The binder covered a mostly helical, largely hydrophobic surface of ScpB, a subunit of the SMC-Scp complex, here from Candidatus Falkowbacteria. It was a 71-residue minibinder with two helices, the first making most of the contacts. Nobody measured binding: every structure and outcome here came from a structure prediction model.

Target sequence: MSQLSSQLEALLLVANKPVSLKELSAAAGVKTAEAEAVLKEMAADYESSERGFRLVAAASNYQLVSAGEHSGLVKDFLKSEVSGELSQPSLEALTIIAYRGPVSKAELERIRGVNCSLIIRNLLLRGLIEEIFDKQKNENYYQVTLDFVRFLGLGSVNELPDYERLHQPEALDVLLAEEEKSC

Starting binder: SIEGLTKEQKKKLGPFKLLQAALKIFKGEALRKYYKSVGDEESLKKTEKELEKYRKEFEKWKKFVEELEKQ

The two are predicted to dock like this:
Amino acid sequence: MSQLSSQLEALLLVANKPVSLKELSAAAGVKTAEAEAVLKEMAADYESSERGFRLVAAASNYQLVSAGEHSGLVKDFLKSEVSGELSQPSLEALTIIAYRGPVSKAELERIRGVNCSLIIRNLLLRGLIEEIFDKQKNENYYQVTLDFVRFLGLGSVNELPDYERLHQPEALDVLLAEEEKSC
Amino acid sequence: SIEGLTKEQKKKLGPFKLLQAALKIFKGEALRKYYKSVGDEESLKKTEKELEKYRKEFEKWKKFVEELEKQ
């Protein structure tokens, strides 16, 4: 693998979307003809060596994609990672974080009455929540991700129905009155 | 069935059902992105149809919670 091919691969990986030949050549500091020749070589090499990804081109834009012969595996993985059923305790935690966020781990545990370390880790890994460090309080807080809010067609999390009421501390205690809480 | 629930039980249930629908949308969007990236047009169309269903479910529960909020 040449240094140029390695550089182009890194750029394509970071972009995670189609990138024009002009943008790639400019970023790598080479002529477009040189970048194009290397990109074609990379695409052929990925296919012939049966890599888990391919380089595809359309209208002088290039993108790394997963190899099509593994689409079943990737589909099953994404279904498992993204949609693996949230346990009822995890759904409760997500609901609290959506309505009360930003919330600290301590506040989440106070509302739920149980340890939430594993639940928080799982929600973070799924991309449902994000961690925010508050330097003044020296403490981590959690809220739903921007992507989660955007995918719902909302401008902000406060557009959730009944947000004003459920955003208040005591309202959520009533929401979680059951002894079925567990991590 | 929700018909047998009290107003207080419905107020507890609504937010959870809403967030369940939200998770279906989040999952569907991840799959849509994947199928678009690999050019699997058949799976993409199926996923987009499922997303429409999940967004209707989300809107259903949103209205459910909004109506209870007014009461």
């Amino acid at each position: 693998m040449s240094q140029l091919s390695s550089q182009l691969e890194a750029l394509l990986l970071v972009a995670n979307k189609p990138v024009s030949l002009k943008e790639l050549s400019a970023a790598a500091g080479v002529k477009t003809a040189e970048a194009e020749a290397v990109l074609k070589e990379m695409a052929a090499d990925y296919e012939s060596s049966e890599r888990g990804f391919r380089l595809v081109a359309a209208a002088s834009n290039y993108q790394l994609v997963s190899a099509g012969e593994h689409s079943g595996l990737v589909k099953d993985f994404l279904k498992s990672e993204v949609s693996g059923e949230l346990s009822q305790p995890s759904l409760e935690a997500l609901t609290i974080i959506a309505y009360r966020g930003p919330v600290s781990k301590a506040e989440l545990e106070r509302i739920r009455g149980v340890n939430c370390s594993l639940i928080i880790r799982n929600l973070l890994l799924r991309g449902l929540i994000e961690e925010i460090f508050d330097k003044q309080k020296n403490e981590n807080y959690y809220q739903v991700t921007l992507d989660f809010v955007r995918f719902l067609g909302l401008g902000s999390v406060n557009e959730l129905p009944d947000y004003e009421r459920l955003h208040q501390p005591e309202a959520l205690d009533v929401l979680l009155a059951e002894e079925e809480k567990s991590c | 069935s929700i018909e047998g629930l009290t107003k207080e039980q419905k107020k507890k249930l609504g937010p959870f059902k809403l967030l369940q629908a939200a998770l279906k949308i989040f999952k569907g969007e991840a799959l849509r992105k994947y199928y678009k990236s690999v050019g699997d047009e058949e799976s993409l169309k199926k996923t987009e149809k499922e997303l429409e269903k999940y967004r209707k479910e989300f809107e259903k529960w949103k209205k459910f919670v909004e109506e209870l909020e007014k009461q």

## Mutant 1: three sites on helix 1

The mutant with binder swaps F16M, L19Y and F26Y was predicted to bind far more weakly than the starting design. The model could not place it with confidence. Originally, F16 lay against target L91, E92, T95, L175 and L176, while L19 and F26 met hydrophobic residues around target F148. Burying two tyrosine hydroxyls may have been costly, but no single swap could be blamed.

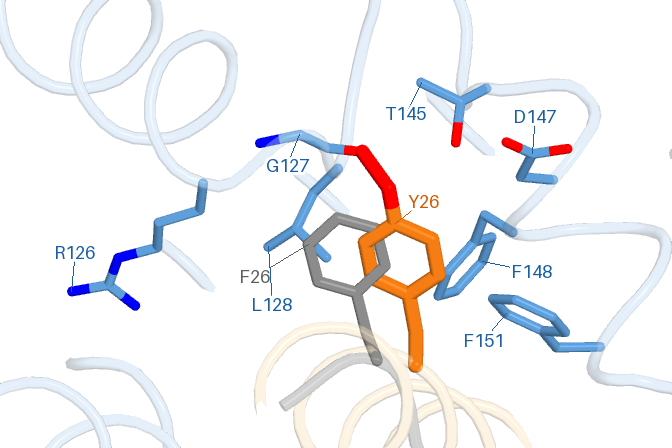
F26Y near target L128, F148 and F151, with the old side chain gray, the new one orange and target residues blue. Throughout, dashed lines are the polar contacts of just the one model drawn; the discussion ignores those that don't recur across predictions.

## Mutant 2: position 19

For L19M, the model predicted improved binding. Methionine kept leucine's contacts with target L94, T95 and F148 and added L91. Its longer, flexible chain probably fitted this hydrophobic patch more fully. This became the best design so far.

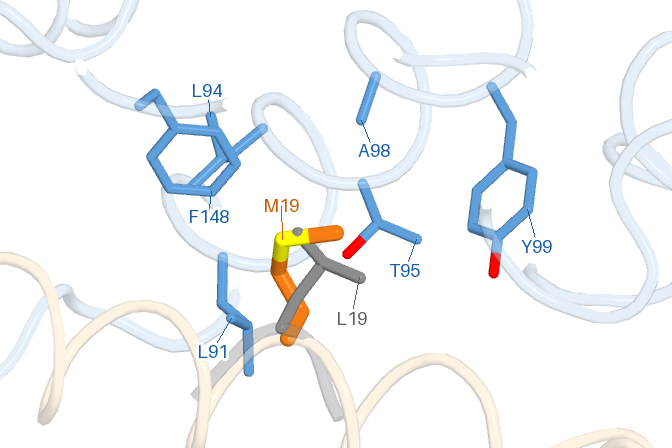
L19M among target L91, L94, T95 and F148.

## Mutant 3: the end of helix 2

With K62E and E69N, predicted binding was far looser than for the best design so far. E62 still touched target P161, and N69 hydrogen-bonded to target D162, where E69 had bonded to the backbone. Elsewhere, binder F16 lost target L176 and binder K27 lost V82. A new negative charge near D162 may have hurt, but the contacts did not readily explain so large a drop.

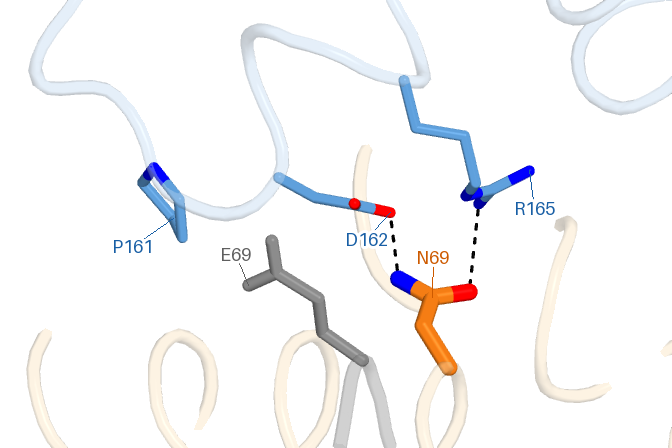
E69N beside target P161, D162 and R165.

## Mutant 4: position 35

The predicted interface with Y35Q was about as good as that of the best design so far. The tyrosine had rested on target K75, whereas glutamine found no lasting partner. That contact apparently mattered little, and the swap was not kept.

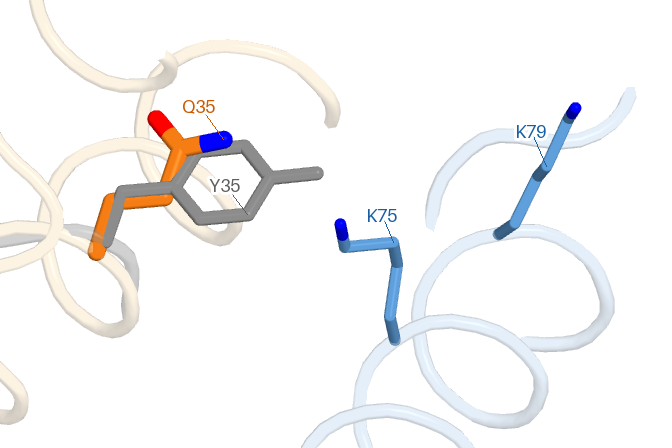
Y35Q near target K75 and K79.

## Mutant 5: positions 15 and 26

With P15F and F26P together, the modelled complex weakened greatly, leaving no reliable placement for the binder. P15 had touched target L166, and F26 had covered G127, L128, F148 and F151. Proline in mid-helix removes a backbone hydrogen bond, and here it also replaced a large contact surface. That made F26P the likelier culprit, though it was not tested alone.

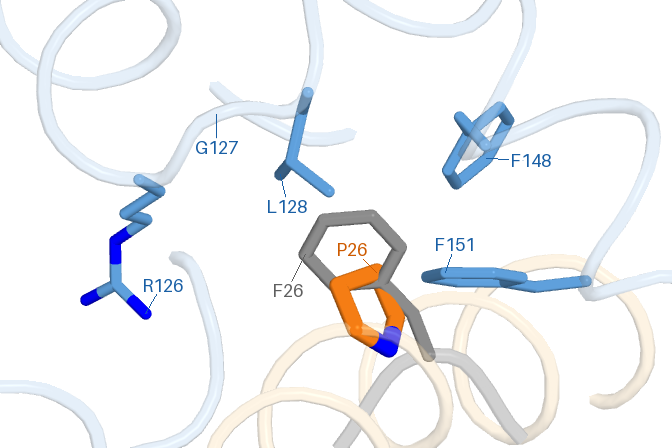
F26P near target L128, F148 and F151.

## Mutant 6: position 30

By the model's reckoning, A30K bound more strongly than the best design so far. Alanine had made no consistent contact in that design. Lysine formed a salt bridge with target E81 and a hydrogen bond to the R126 backbone, and binder S37 picked up target V65. A long, positive side chain evidently reached polar partners that a methyl group could not. The swap was carried forward.

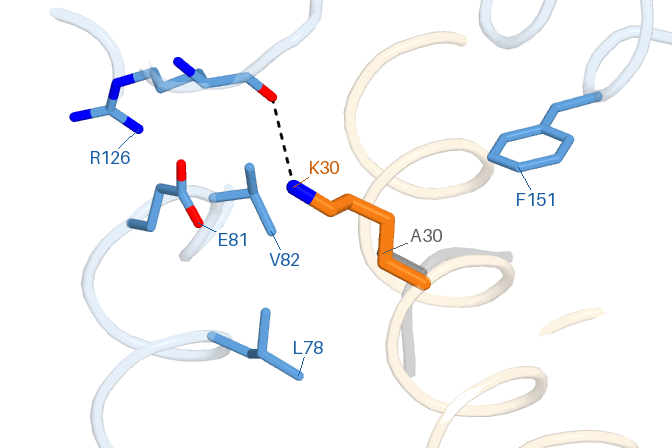
A30K near target E81, V82 and R126.

## Mutant 7: position 25

The I25F mutant was a far weaker predicted binder than the best design so far. Isoleucine had touched both target F151 and L152; phenylalanine kept only F151. Binder R55 also lost its hydrogen bond to the F151 backbone, and new contacts from binder K27 and E66 did not compensate. The ring was probably too bulky for this spot.

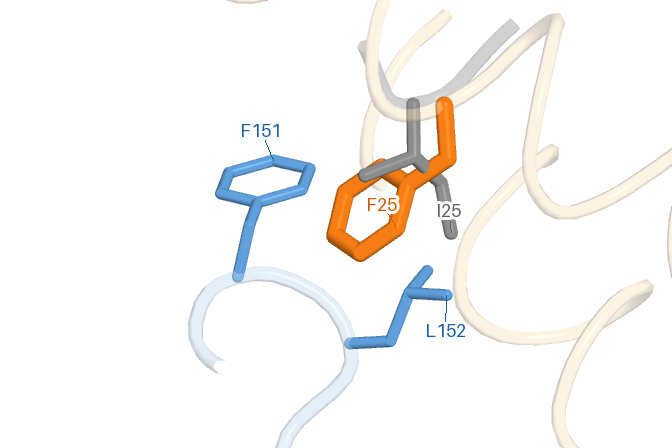
I25F beside target F151 and L152.

## Mutant 8: position 16

For F16L, the model reported essentially unaltered binding. Leucine retained target E92 and T95 but gave up L91, L175 and L176. The ring's wider reach therefore seemed dispensable. The best design so far stayed as it was.

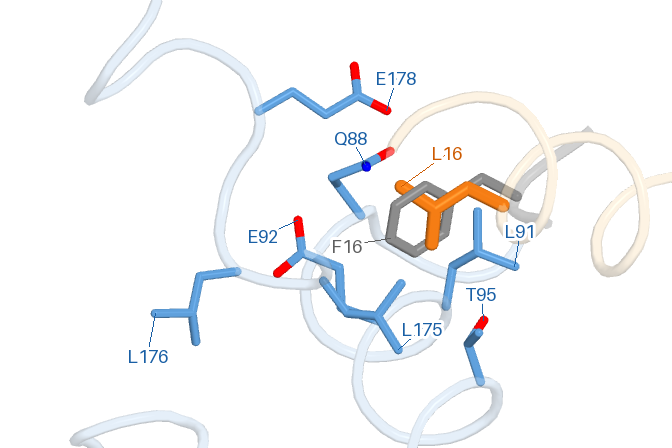
F16L among target L91, E92, T95, L175 and L176.

## Mutant 9: positions 16 and 23

Combining F16L with L23V gave tighter predicted binding than the best design so far. L16 behaved as before, and V23 kept target L86 while losing L94 and L128. Meanwhile, binder K12 gained target L176 and binder M19 gained A98. Since F16L alone was neutral, the gain pointed to L23V, by itself or through the pairing. Smaller side chains perhaps let the helix settle better. Both swaps were kept.

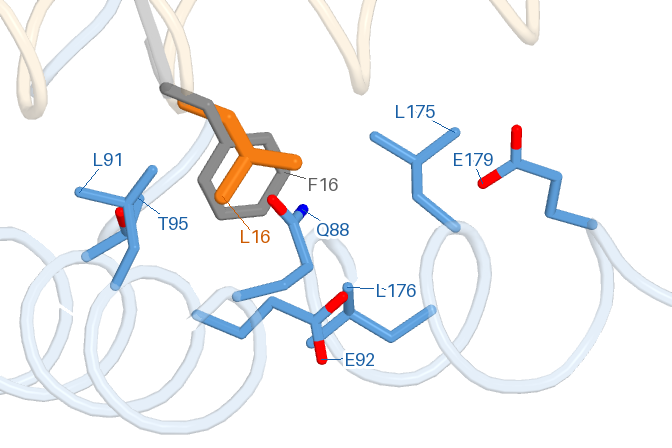
F16L near target E92, T95 and L176.

## Mutant 10: positions 58 and 69

With F58K and E69L, the computed interface was far worse than that of the best design so far. K58 traded hydrophobic contact with target L152 for a hydrogen bond to its backbone, while L69 stayed against target D162. Binder I25 lost L152 too, and binder R55 lost its bond to F151. Uncovering L152 was a plausible cause, although the two swaps were not separated.

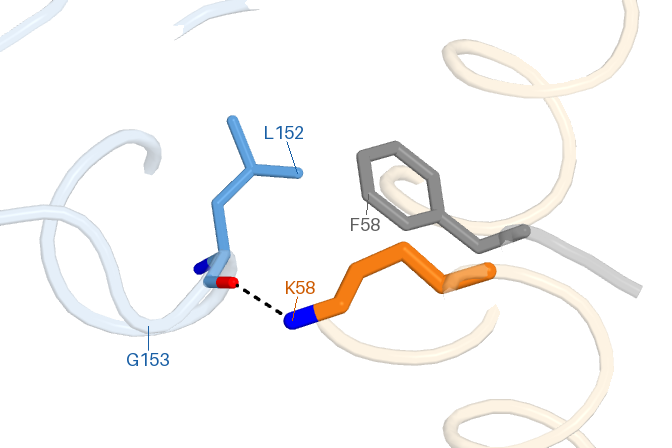
F58K beside target L152 and G153.

## Mutant 11: position 34

After Y34E, the modelled complex held about as well as before. Glutamate abandoned tyrosine's contacts with target V74 and L78, and binder K27 and L31 slipped off V82, with K27 bonding to the target S83 backbone instead. This end of helix 1 seemed forgiving. The swap was not adopted.

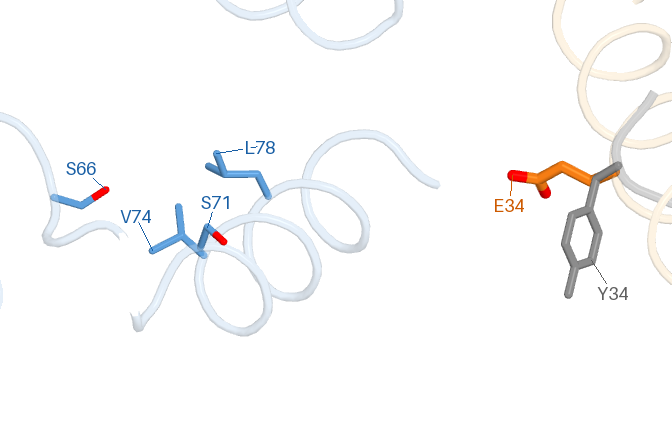
Y34E near target V74 and L78.

## Mutant 12: both helices

The model judged the V23A, L31R and R55Y mutant weaker than the best design so far. A23 still touched target L86, R31 kept L78 but lost V82, and Y55 preserved the hydrogen bond to the F151 backbone. The larger change was indirect: binder M19 left target L91, L94 and F148 and met L160. That shift may explain the loss, but it could not be assigned to one swap.

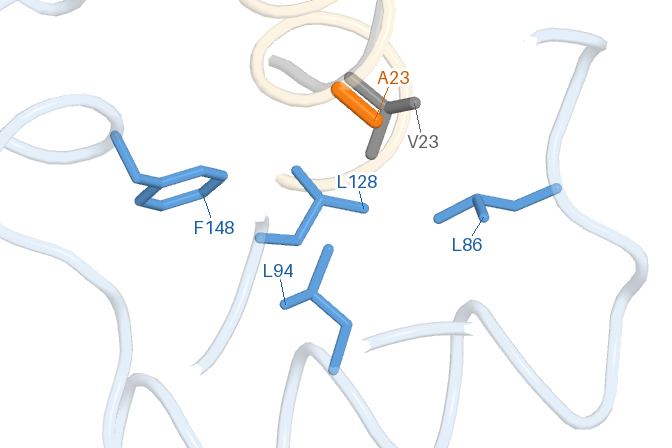
V23A near target L86, L94, L128 and F148.

## Mutant 13: positions 11, 15 and 69

The K11L, P15L and E69S mutant was predicted to bind more strongly than the best design so far. L11 settled on target L175, which lysine had only grazed, and L15 added Y99 to proline's contact with L166. S69 stayed against target D162 without glutamate's repelling charge. Binder K12 also gained a salt bridge with target E92, and binder Q20 a hydrogen bond to E85. More hydrophobic cover, a steadier helix and less repulsion could all have helped. The three swaps were carried forward together.

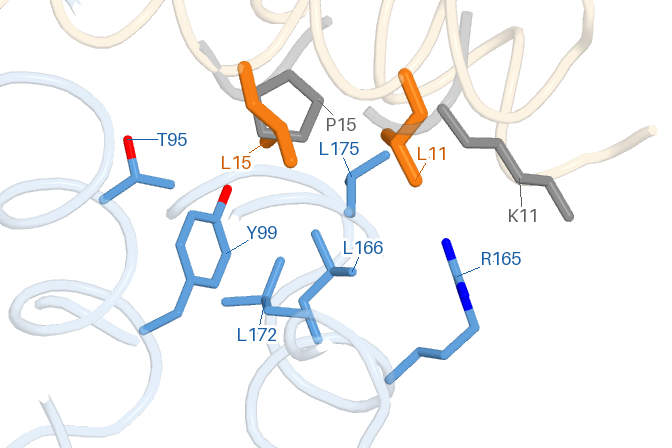
P15L and K11L near target Y99, L166 and L175.

## Mutant 14: positions 3, 19 and 26

For E3K, M19L and F26V, the prediction was roughly unchanged binding. Binder position 3, in a loop, stayed clear of the target. L19 gave up target L91, and V26 lost G127 and D147 but held L128, F148 and F151. Smaller hydrophobic residues apparently sufficed in this combination, though none of the swaps was kept.

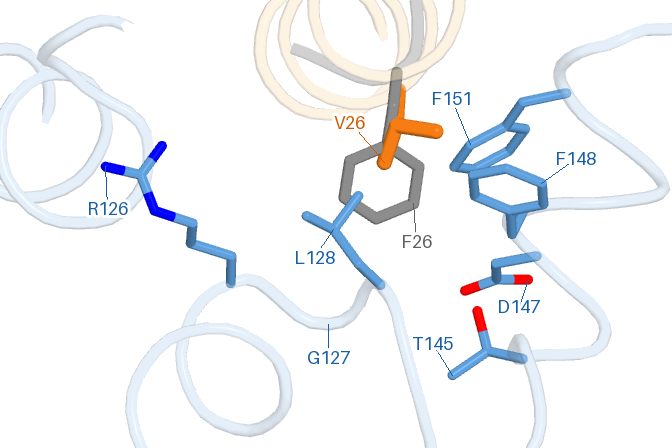
F26V among target L128, F148 and F151.

## Mutant 15: position 33

K33N left predicted binding on par with the best design so far. Lysine had hydrogen-bonded to target N16, including its backbone, while the shorter asparagine merely brushed F151. Those bonds probably added little, as is common where water competes for polar groups. K33 stayed.

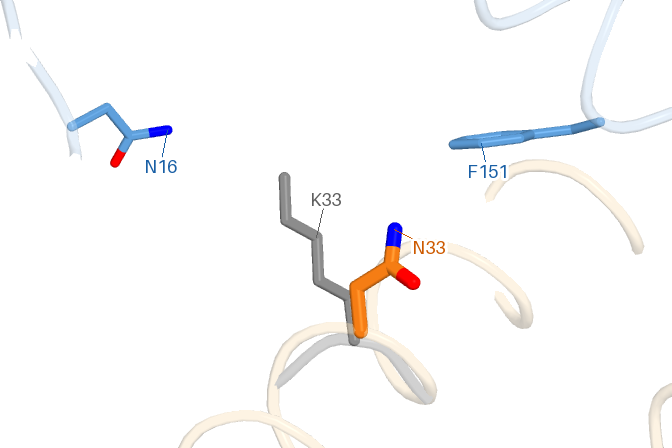
K33N near target N16 and F151.

## Mutant 16: positions 15 and 22

With L15G and A22G, the predicted interface was worse than that of the best design so far. G15 lost target Y99 and L166, G22 hardly reached F148 and L152, and binder L11 came off L175. Glycine removes hydrophobic surface and tends to loosen helices, so either swap could have contributed.

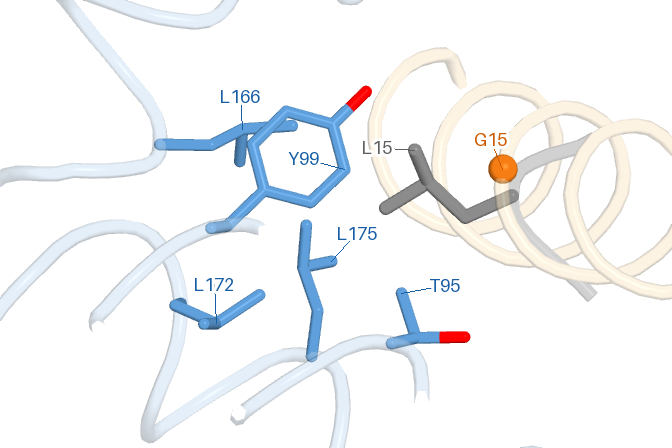
L15G near target T95, Y99 and L166.

## Mutant 17: positions 34 and 69

With Y34R and S69Q, the modelled complex stayed about as stable as before. R34 kept target L78 but lost V74 and K75, and Q69 lay against D162 as serine had. Position 34 had now tolerated either charge, suggesting that its ring was not essential. Neither swap was retained.

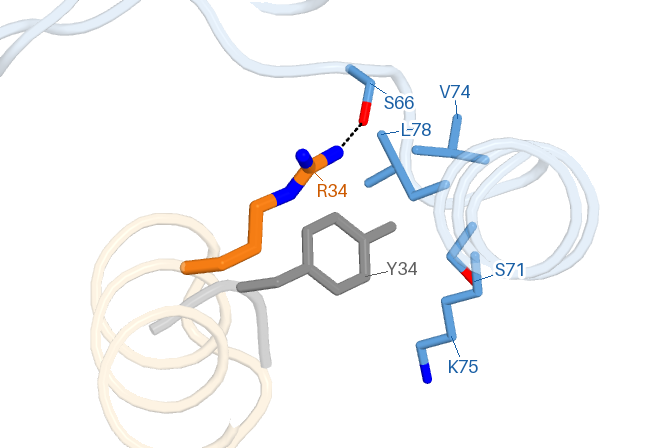
Y34R near target V74, K75 and L78.

## Mutant 18: positions 12, 35 and 66

By the model's estimate, K12W, Y35S and E66W together bound about as well as the best design so far. W12 gave up the salt bridge but spread over target E92, T95, L172, L176 and E179. S35 and W66 scarcely reached their predecessors' partners, target K75 and P161. Gains and losses may have cancelled, and the swaps were not kept.

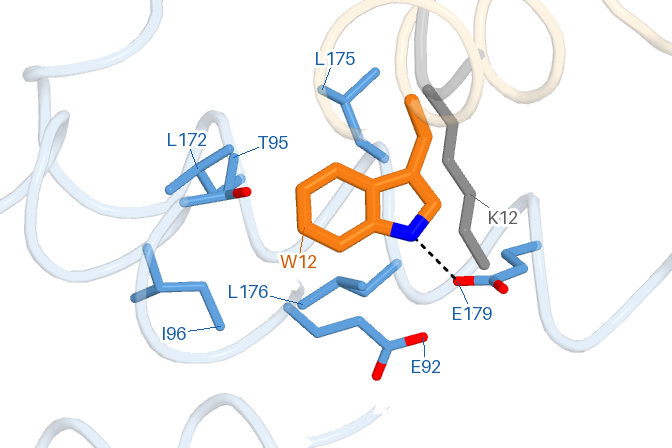
K12W among target E92, T95, L172, L176 and E179.

## What the target wanted

The best design overall was mutant 13, carrying K11L, P15L, F16L, L19M, L23V, A30K and E69S. It was predicted to bind far better than the start, with a confidently modelled interface.

Final binder: SIEGLTKEQKLKLGLLKLMQAAVKIFKGEKLRKYYKSVGDEESLKKTEKELEKYRKEFEKWKKFVEELSKQ

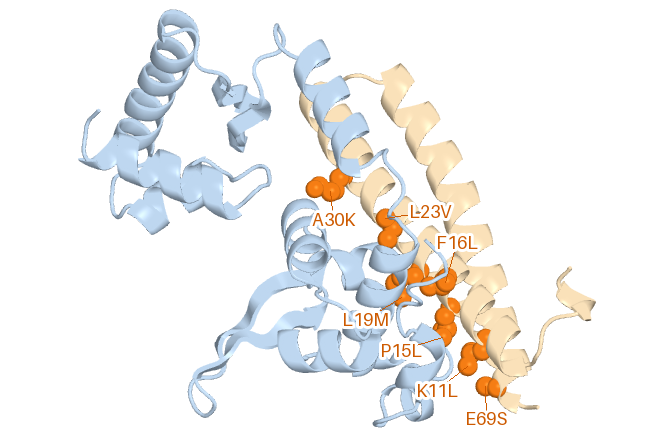
The whole final complex, with the target pale blue, the binder pale orange and side chains that differ from the start as orange spheres.

The predictions favored a hydrophobic stripe along binder helix 1. Leucines at 11 and 15 covered target L175, Y99 and L166, and M19 met L91, L94, T95 and F148. Moderate size suited 16 and 23, while A22, I25 and F26, with F58 from helix 2, enclosed target F148, F151 and L152.

Around that stripe, the model favored lysine at binder position 30, whose bond to the target R126 backbone persisted in the final design, although its salt bridge did not. The preferred designs also kept binder R55 bonded to the target F151 backbone, and the best had a small, neutral residue at 69 beside target D162. Binder positions 33, 34 and 35 were permissive.

The clearest thing to avoid was a bulky ring at binder position 25. With less certainty, because they came in combinations, the predictions also disfavored tyrosine at 19 or 26, proline at 26, glycine at 15 or 22, lysine at 58 and glutamate at 62.